Student: The target is the phage major tail protein, phi13 family, from Clostridium.

Target sequence: MSRELGVRKLTAFKKQSGGTYGTAIPLKNCVSLNTTNNYKEIEYYSDCTTEHSSANLQNVDVEIEMSSAMGLKLLAELTGQEYANGKMATIVGGTVPQIALAYEILLDDNTTRRRVLYSLNLRKEEQSNETESEGEVWTFTGKSLPVEINGKQYVDLWMSESEIEAIEDEAEKSSAKAEYESFFETVVLPI

Starting minibinder: MRRLDELELEAITRYRFDPDSDLFRASIQFSAQVGDETFELDGESPDEFQAFAREVIAILEAEEQ

Backbone model:
Amino acid sequence: MSRELGVRKLTAFKKQSGGTYGTAIPLKNCVSLNTTNNYKEIEYYSDCTTEHSSANLQNVDVEIEMSSAMGLKLLAELTGQEYANGKMATIVGGTVPQIALAYEILLDDNTTRRRVLYSLNLRKEEQSNETESEGEVWTFTGKSLPVEINGKQYVDLWMSESEIEAIEDEAEKSSAKAEYESFFETVVLPI
Amino acid sequence: MRRLDELELEAITRYRFDPDSDLFRASIQFSAQVGDETFELDGESPDEFQAFAREVIAILEAEEQ
């Protein structure tokens, strides 16, 4: 059983009007990431009534704390504000972008896992007139909801180095490695 | 409506950057709630969540007997 040590390579991808994802947006100034996986119980009925215990992921609540050193351009990209000529302008009635959020998890066996959350909208939490707490930190929250891909509803996708290395078919392993290597360049989709 | 239909199950993972180690530190907590009852467990791995959920469900089913 591998323990999660931490996370890195937090990356956002904006969902475009055609349903595809755009260019990777590295979230370098991340201070913290909190995820709450929300599950519903599903009932199984096998040869006995004791198989009720599976929980199925429904959505993920996300909270990200970013250093304010991230800057206004990145803030505008994540929240759907205009940015030009060093200015960020707040749009009244604008649409918050839907994004895919990808990150890498470091495990205590020196391997990694990677997750992408497919449909998340982030809003910046309001700041008080105080700015002294953990330095200049901006907090973003959102909920990752299911997205339809190839007729199925997906909240997320996982890939793991150990699972990829265990693939027996060499062509399949090579393809999975290529997707893993590009995980933070394009959004990996389920088959 | 069964009590299980009101069951809320969560796995909460917190990653916080630790500048002393130059890595994020992880903590995992499992939570189940139905009405006023709350069950919580600190986890080492997300893989432990299904066992936690099964245990809570078994308790709630026994209470309905």

Tutor: All structures and outcomes here are computed predictions, not experimental measurements.

Student: What does the first trial, p.Arg2Asn/p.Ala26Lys/p.Ala53Asn, do to the binder?

Tutor: Loop residue Arg2 forms a salt bridge with target Glu43, Ala26 in strand 2 rests against target Glu4, and helical Ala53 grazes target Ala55. The variant is predicted to bind far worse. It has no reliable placement; losing the bridge or crowding the alanine sites may contribute.

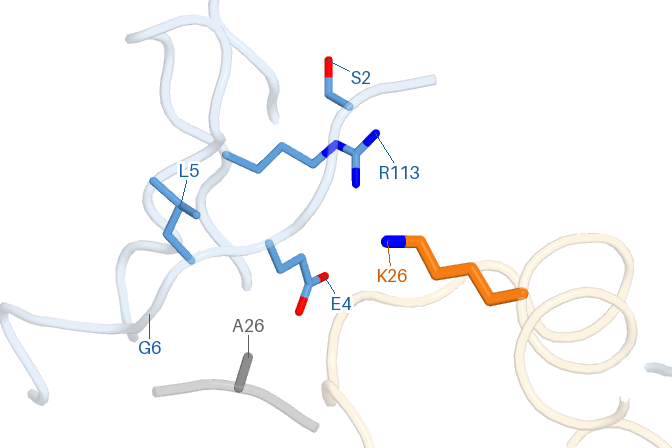
Mutation p.Ala26Lys, overlaid on the earlier pose near target Glu4 and Leu5, with the old side chain gray, the new orange and target residues blue. The close-ups each come from a single predicted structure, whose polar contacts are dashed; a bond that most other predictions lack is treated as absent in the text.

Student: What about p.Leu9Tyr/p.Phe24Val/p.Ile28Val?

Tutor: Leu9 in strand 1 meets target Tyr39 through both backbone and side chain. In strand 2, Phe24 covers target Gly6, Val7 and Cys30, while Ile28 brushes target Glu4. The modelled interface deteriorates. The pose is uncertain, though the smaller valines may leave gaps.

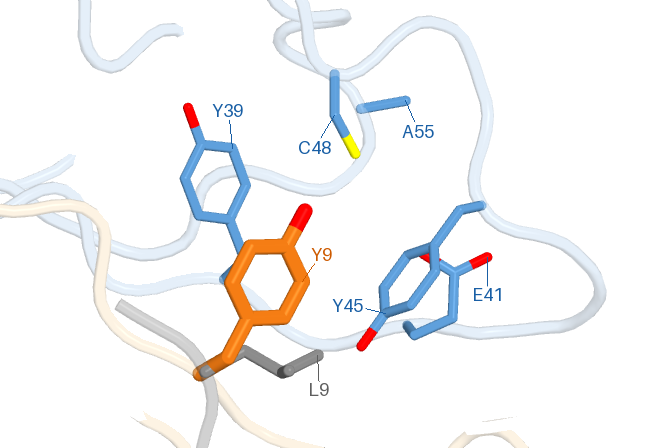
Mutation p.Leu9Tyr beside target Tyr39 and Glu41.

Student: And p.Phe24Leu/p.Glu44Leu?

Tutor: Phe24 covers that patch around target Val7, and loop residue Glu44 pairs with target Arg3. This is predicted to bind worse. Without a dependable pose, the lost ring and lost charge both remain suspects.

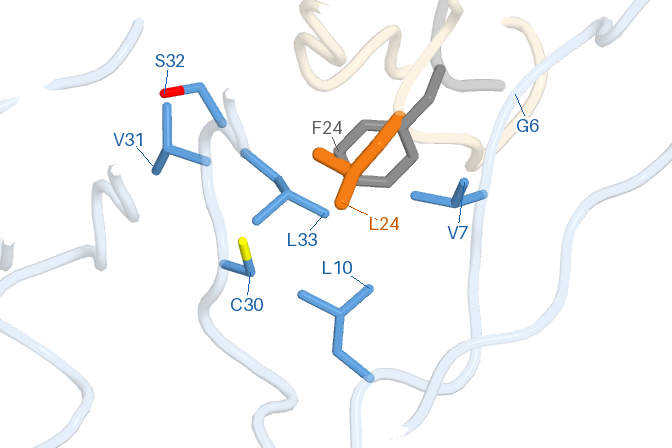
Mutation p.Phe24Leu near target Gly6, Val7 and Cys30.

Student: How does p.Glu10Gln/p.Glu44Leu fare?

Tutor: Glu10 in strand 1 lies against target Thr36, and Glu44 bridges to target Arg3. The modelled interface improves, making this the working design. Gln10 keeps its contact and hydrogen-bonds to target Asn38, while Leu44 only skims target Arg3 and Glu4. The amide's bond may outweigh the lost bridge, but neither mutation is tested alone.

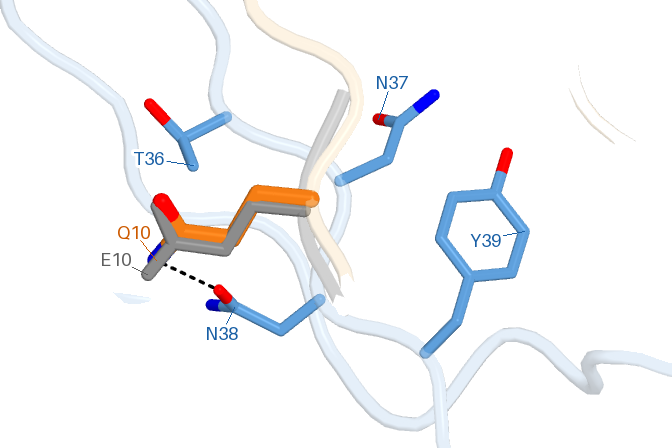
Mutation p.Glu10Gln beside target Thr36 and Asn38.

Student: What happens with p.Leu4Tyr/p.Leu9Phe?

Tutor: Loop residue Leu4 hardly reaches target Glu43, and Leu9 pairs with target Tyr39. The modelled interface deteriorates sharply. No trustworthy pose emerges. Both trials with an aromatic at binder position 9 lose, suggesting limited room, although both include other mutations.

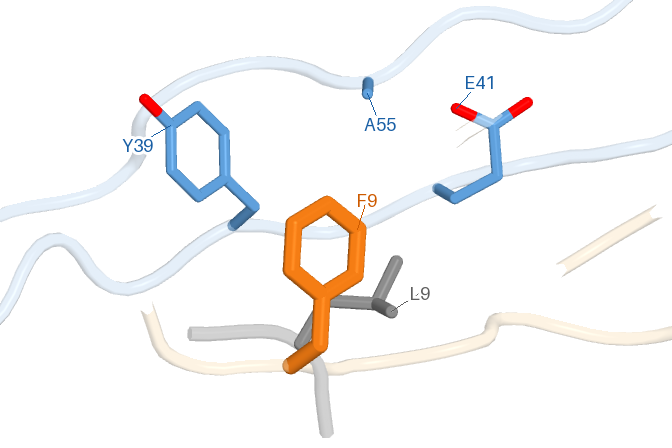
Mutation p.Leu9Phe near target Tyr39, Glu41 and Ala55.

Student: And p.Ile12Asn alone?

Tutor: Ile12 in strand 1 leans on target Thr36. The variant is predicted to bind much worse, even though Asn12 hydrogen-bonds to target Asn34 and Thr36. Those bonds may not repay the cost of shedding water, and asparagine favors strands less than isoleucine does.

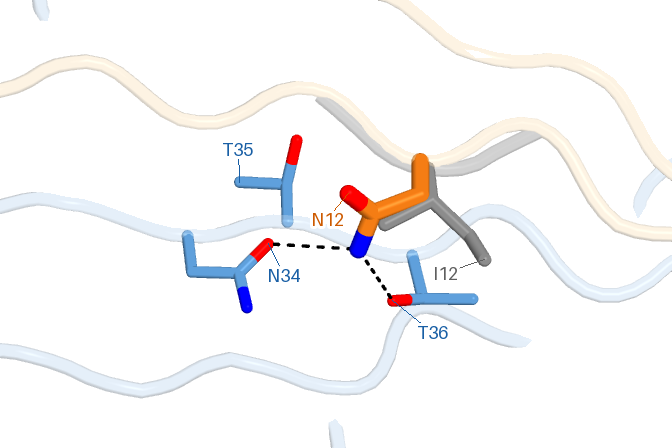
Mutation p.Ile12Asn beside target Asn34, Thr35 and Thr36.

Student: What comes of p.Leu44Phe/p.Phe49Gln?

Tutor: Leu44 skims target Arg3 and Glu4, while Phe49 in the helix nestles against target Tyr39 and Ala55. The modelled interface deteriorates greatly. The binder cannot be placed with confidence, perhaps because a polar amide poorly replaces the ring of Phe49.

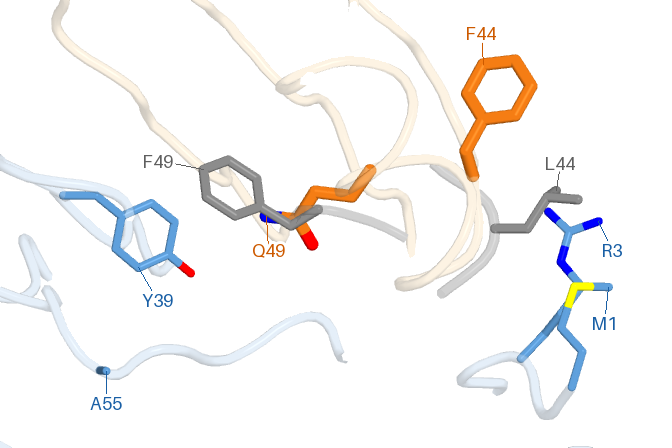
Mutations p.Leu44Phe/p.Phe49Gln with target Arg3, Tyr39 and Ala55.

Student: What about p.Gln10Glu/p.Arg16Tyr?

Tutor: Both sit in strand 1. Gln10 contacts target Thr36 and Asn38; Arg16 touches target Ser32 and forms a salt bridge with target Glu65. This is predicted to bind far worse. Its pose is unresolved, but both mutations make the binder more negative, which may be unwelcome near that target glutamate.

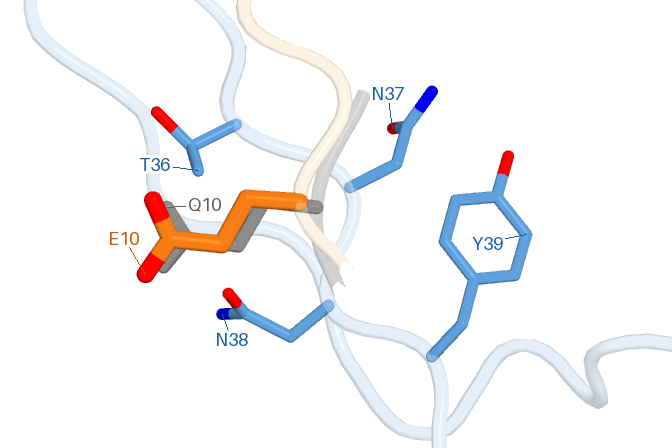
Mutation p.Gln10Glu near target Thr36 and Asn38.

Student: And p.Pro46Thr?

Tutor: Pro46, at the start of the helix, rests on target Glu4. The modelled interface improves, and the working design takes the mutation. Thr46 hydrogen-bonds to that glutamate through both backbone and side chain. Binder Leu44 now packs against target Arg3 and pairs backbones with target Glu4, and binder Arg2 gains a bridge to target Glu41. Threonine probably helps by supplying the backbone NH and hydroxyl that proline lacks.

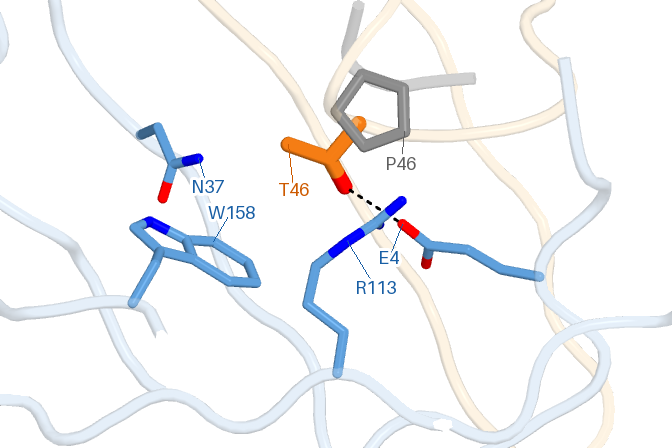
Mutation p.Pro46Thr near target Glu4 and Arg113.

Student: What does p.Tyr15Ile do?

Tutor: Tyr15 in strand 1 hydrogen-bonds to target Glu4 and covers target Gly6, Val7 and Leu33, pairing backbones with the last. The variant is predicted to bind much worse. Ile15 keeps only target Val7 and Leu33, binder Phe17 and Phe24 lose some packing, and binder Arg2 loses its new bridge. A branched side chain may fit awkwardly here and unsettle its neighbors.

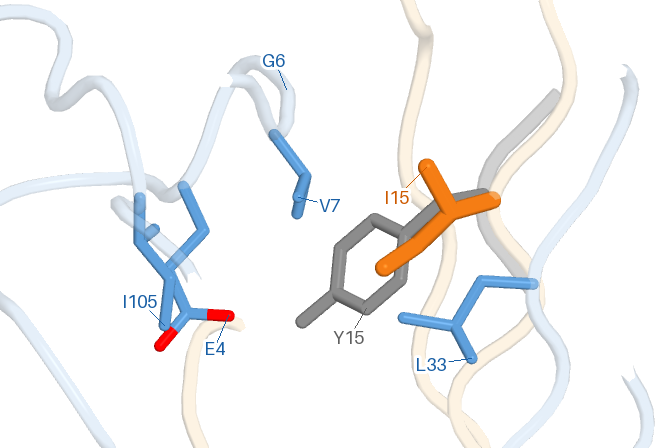
Mutation p.Tyr15Ile among target Glu4, Val7 and Leu33.

Student: How about p.Phe24Leu/p.Ala26Pro/p.Ala53Leu?

Tutor: Phe24 covers the target's Val7 patch, Ala26 touches target Glu4 and pairs backbones with target Leu5, and Ala53 grazes target Ala55. The modelled interface deteriorates severely. The pose shifts, and although Leu24 gains a backbone bond to target Val7, Pro26 loses the one to target Leu5. Proline's missing NH is a plausible cause.

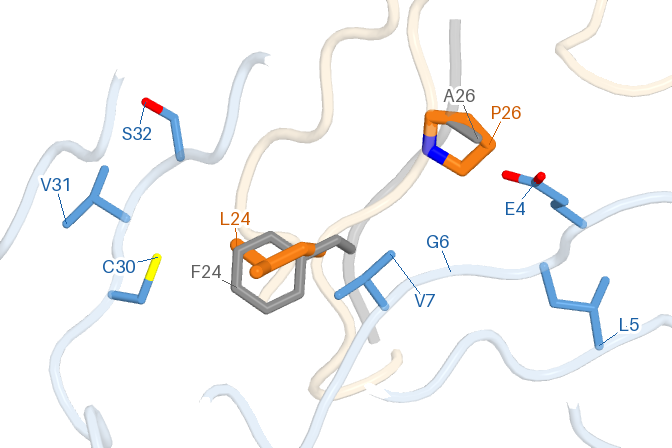
Mutations p.Phe24Leu/p.Ala26Pro along target Leu5, Gly6 and Val7.

Student: And p.Ala11Val/p.Tyr15Ala/p.Phe24Leu?

Tutor: Ala11 in strand 1 pairs backbones with target Asn37, while Tyr15 and Phe24 both cover target Gly6 and Val7. This is predicted to bind better and becomes the working design. Val11 adds packing against target Asn37 and Tyr39. Ala15 still touches target Val7 and pairs with target Leu33. Leu24 bonds to the backbone of target Val7, and binder Leu23 reaches target Gly6 and Arg8. Removing both rings may let strand 2 settle closer, though no single mutation can be credited.

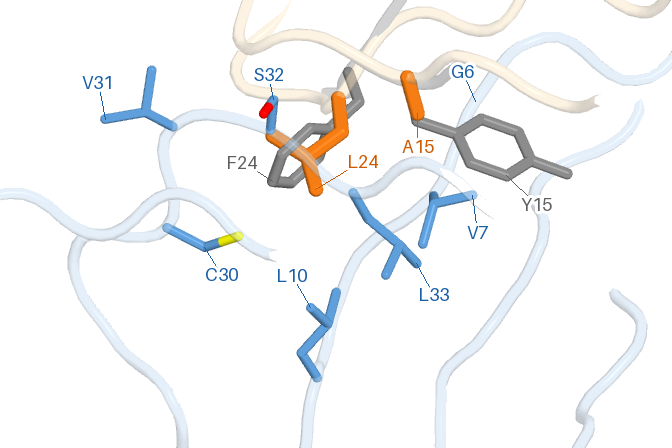
Mutations p.Tyr15Ala/p.Phe24Leu around target Val7, Cys30 and Leu33.

Student: What follows from p.Arg14Lys/p.Ala53Leu?

Tutor: Arg14 in strand 1 lies against target Asn34, and Ala53 has no lasting contact. The modelled interface is about level, so neither mutation is kept. Lys14 preserves its contact and Leu53 reaches target Ser53 and Ser54, but binder Gln50 and Ile57 let go of target Ala55 and Glu41, respectively. Gains and losses may cancel.

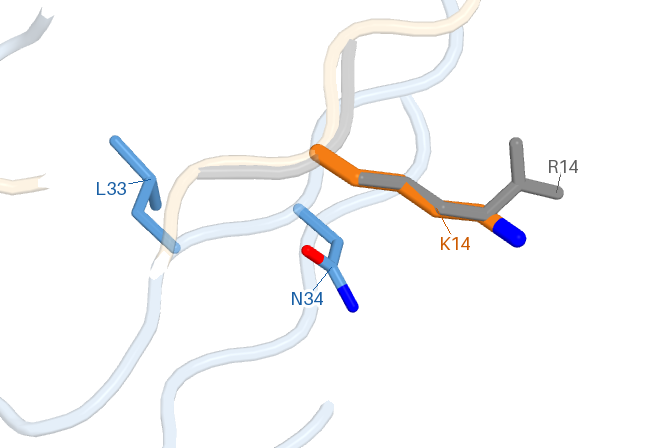
Mutation p.Arg14Lys beside target Leu33 and Asn34.

Student: And p.Glu61Gln?

Tutor: Helical Glu61 sits near target Glu43, another negative charge. The variant is predicted to bind about equally, and the working design stands. Gln61 just brushes target Ser53, so any repulsion it relieves is probably minor.

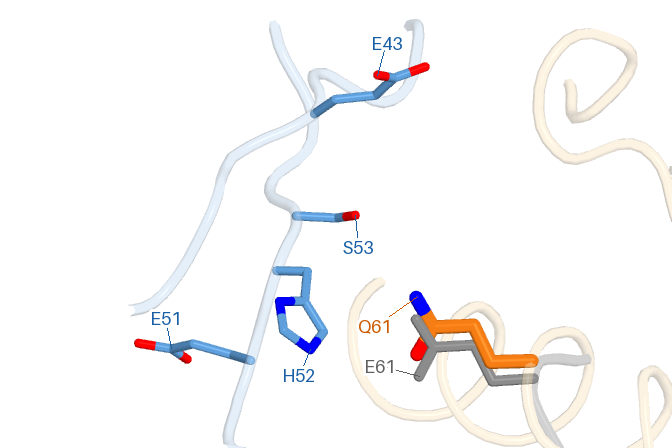
Mutation p.Glu61Gln near target Glu43 and Ser53.

Student: What about p.Thr46Gln/p.Phe49Ala?

Tutor: Thr46 hydrogen-bonds to target Glu4, and Phe49 packs against target Tyr39 and Ala55. The modelled interface deteriorates. Gln46 keeps only the backbone bond, Ala49 makes no steady contact, and binder Leu44 loses its hold. Small gains elsewhere apparently cannot replace the hydroxyl and ring.

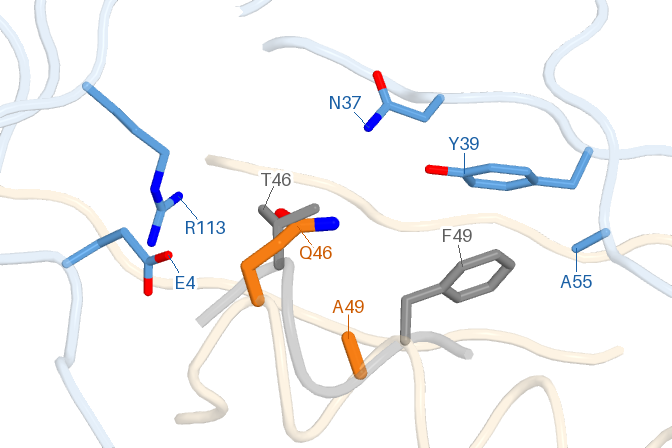
Mutations p.Thr46Gln/p.Phe49Ala with target Glu4, Tyr39 and Ala55.

Student: How does p.Glu37Gln fare?

Tutor: Glu37 in strand 3 has no stable target contact. The modelled interface is essentially unchanged, and the mutation is dropped. Gln37 makes none either, which likely explains it.

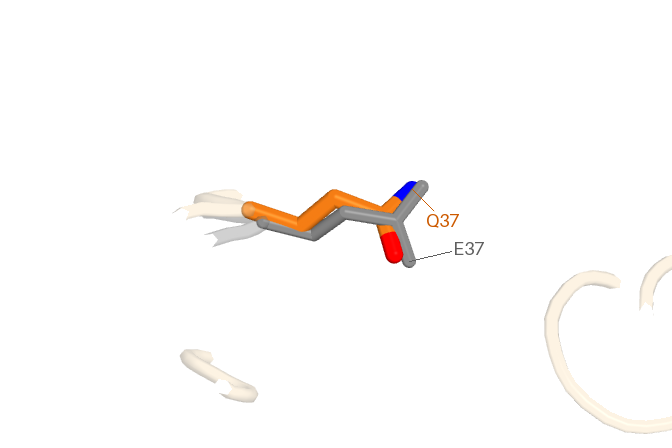
Mutation p.Glu37Gln, with no target residue close enough to draw.

Student: And p.Arg14Lys/p.Asp22Gly/p.Phe49Ala?

Tutor: Arg14 touches target Asn34, Asp22 in strand 2 has no regular target partner, and Phe49 meets target Tyr39 and Ala55. This is predicted to bind worse. Lys14 keeps its contact, while Gly22 and Ala49 hold none. The missing ring is again a likely cause, though glycine could also loosen the strand.

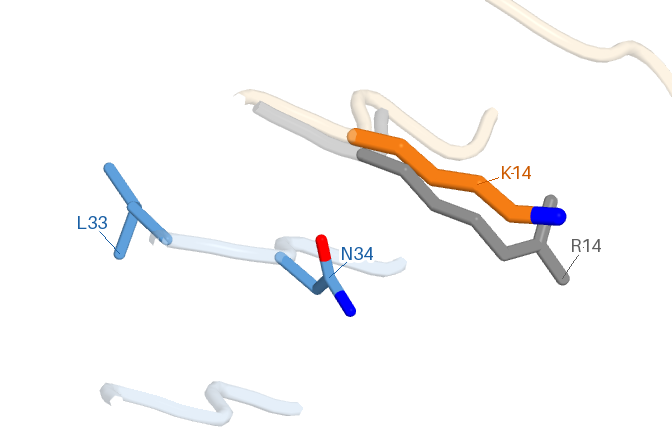
Mutation p.Arg14Lys next to target Leu33 and Asn34.

Student: What does p.Glu8Tyr do?

Tutor: Glu8 in strand 1 lightly touches target Tyr39. The modelled interface deteriorates sharply. Tyr8 only skims target Tyr39 and Lys40; binder Gln50 loses its bond to target Ala55, while binder Ile12 regains target Thr36. These modest changes do not explain so large a loss.

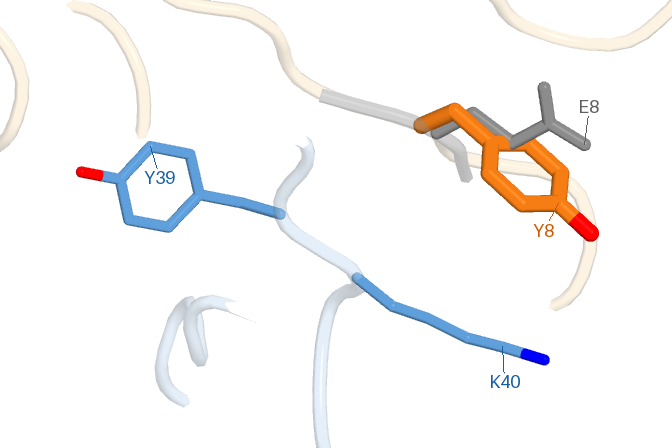
Mutation p.Glu8Tyr beside target Tyr39 and Lys40.

Student: Which design is best overall?

Tutor: The one carrying p.Glu10Gln/p.Ala11Val/p.Tyr15Ala/p.Phe24Leu/p.Glu44Leu/p.Pro46Thr. It is predicted to bind far better than the start, with a confidently modelled interface.

Final sequence: MRRLDELELQVITRARFDPDSDLLRASIQFSAQVGDETFELDGLSTDEFQAFAREVIAILEAEEQ

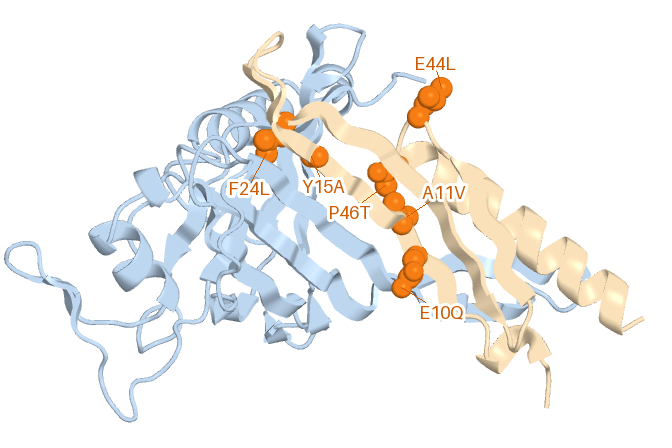
The final complex, with the target pale blue, the binder pale orange and side chains that differ from the start as orange spheres.

Student: So what does this target want from a binder?

Tutor: The predictions favor backbone pairing along two stretches. Binder positions 9, 11, 13, 15 and 17 follow the target from Tyr39 to Val31, while binder positions 24, 26 and 44 pair with target Val7, Leu5 and Glu4.

Among binder side chains, they favor threonine at 46 to hydrogen-bond with target Glu4, strand-forming isoleucine at 12 and, judging from combined mutations, phenylalanine at 49 against target Tyr39 and Ala55. Small Ala15 with aliphatic Val11 and Leu24 is favored as a set, as is the amide of Gln10 with Leu44. Binder Arg2, Arg16 and Asp47 complement the charges of target Glu43, Glu65 and Arg113.

On the binder, the predictions disfavor Tyr8, Asn12 and Ile15 individually and, less conclusively, aromatics at 9, proline or lysine at 26, and small or polar residues at 49.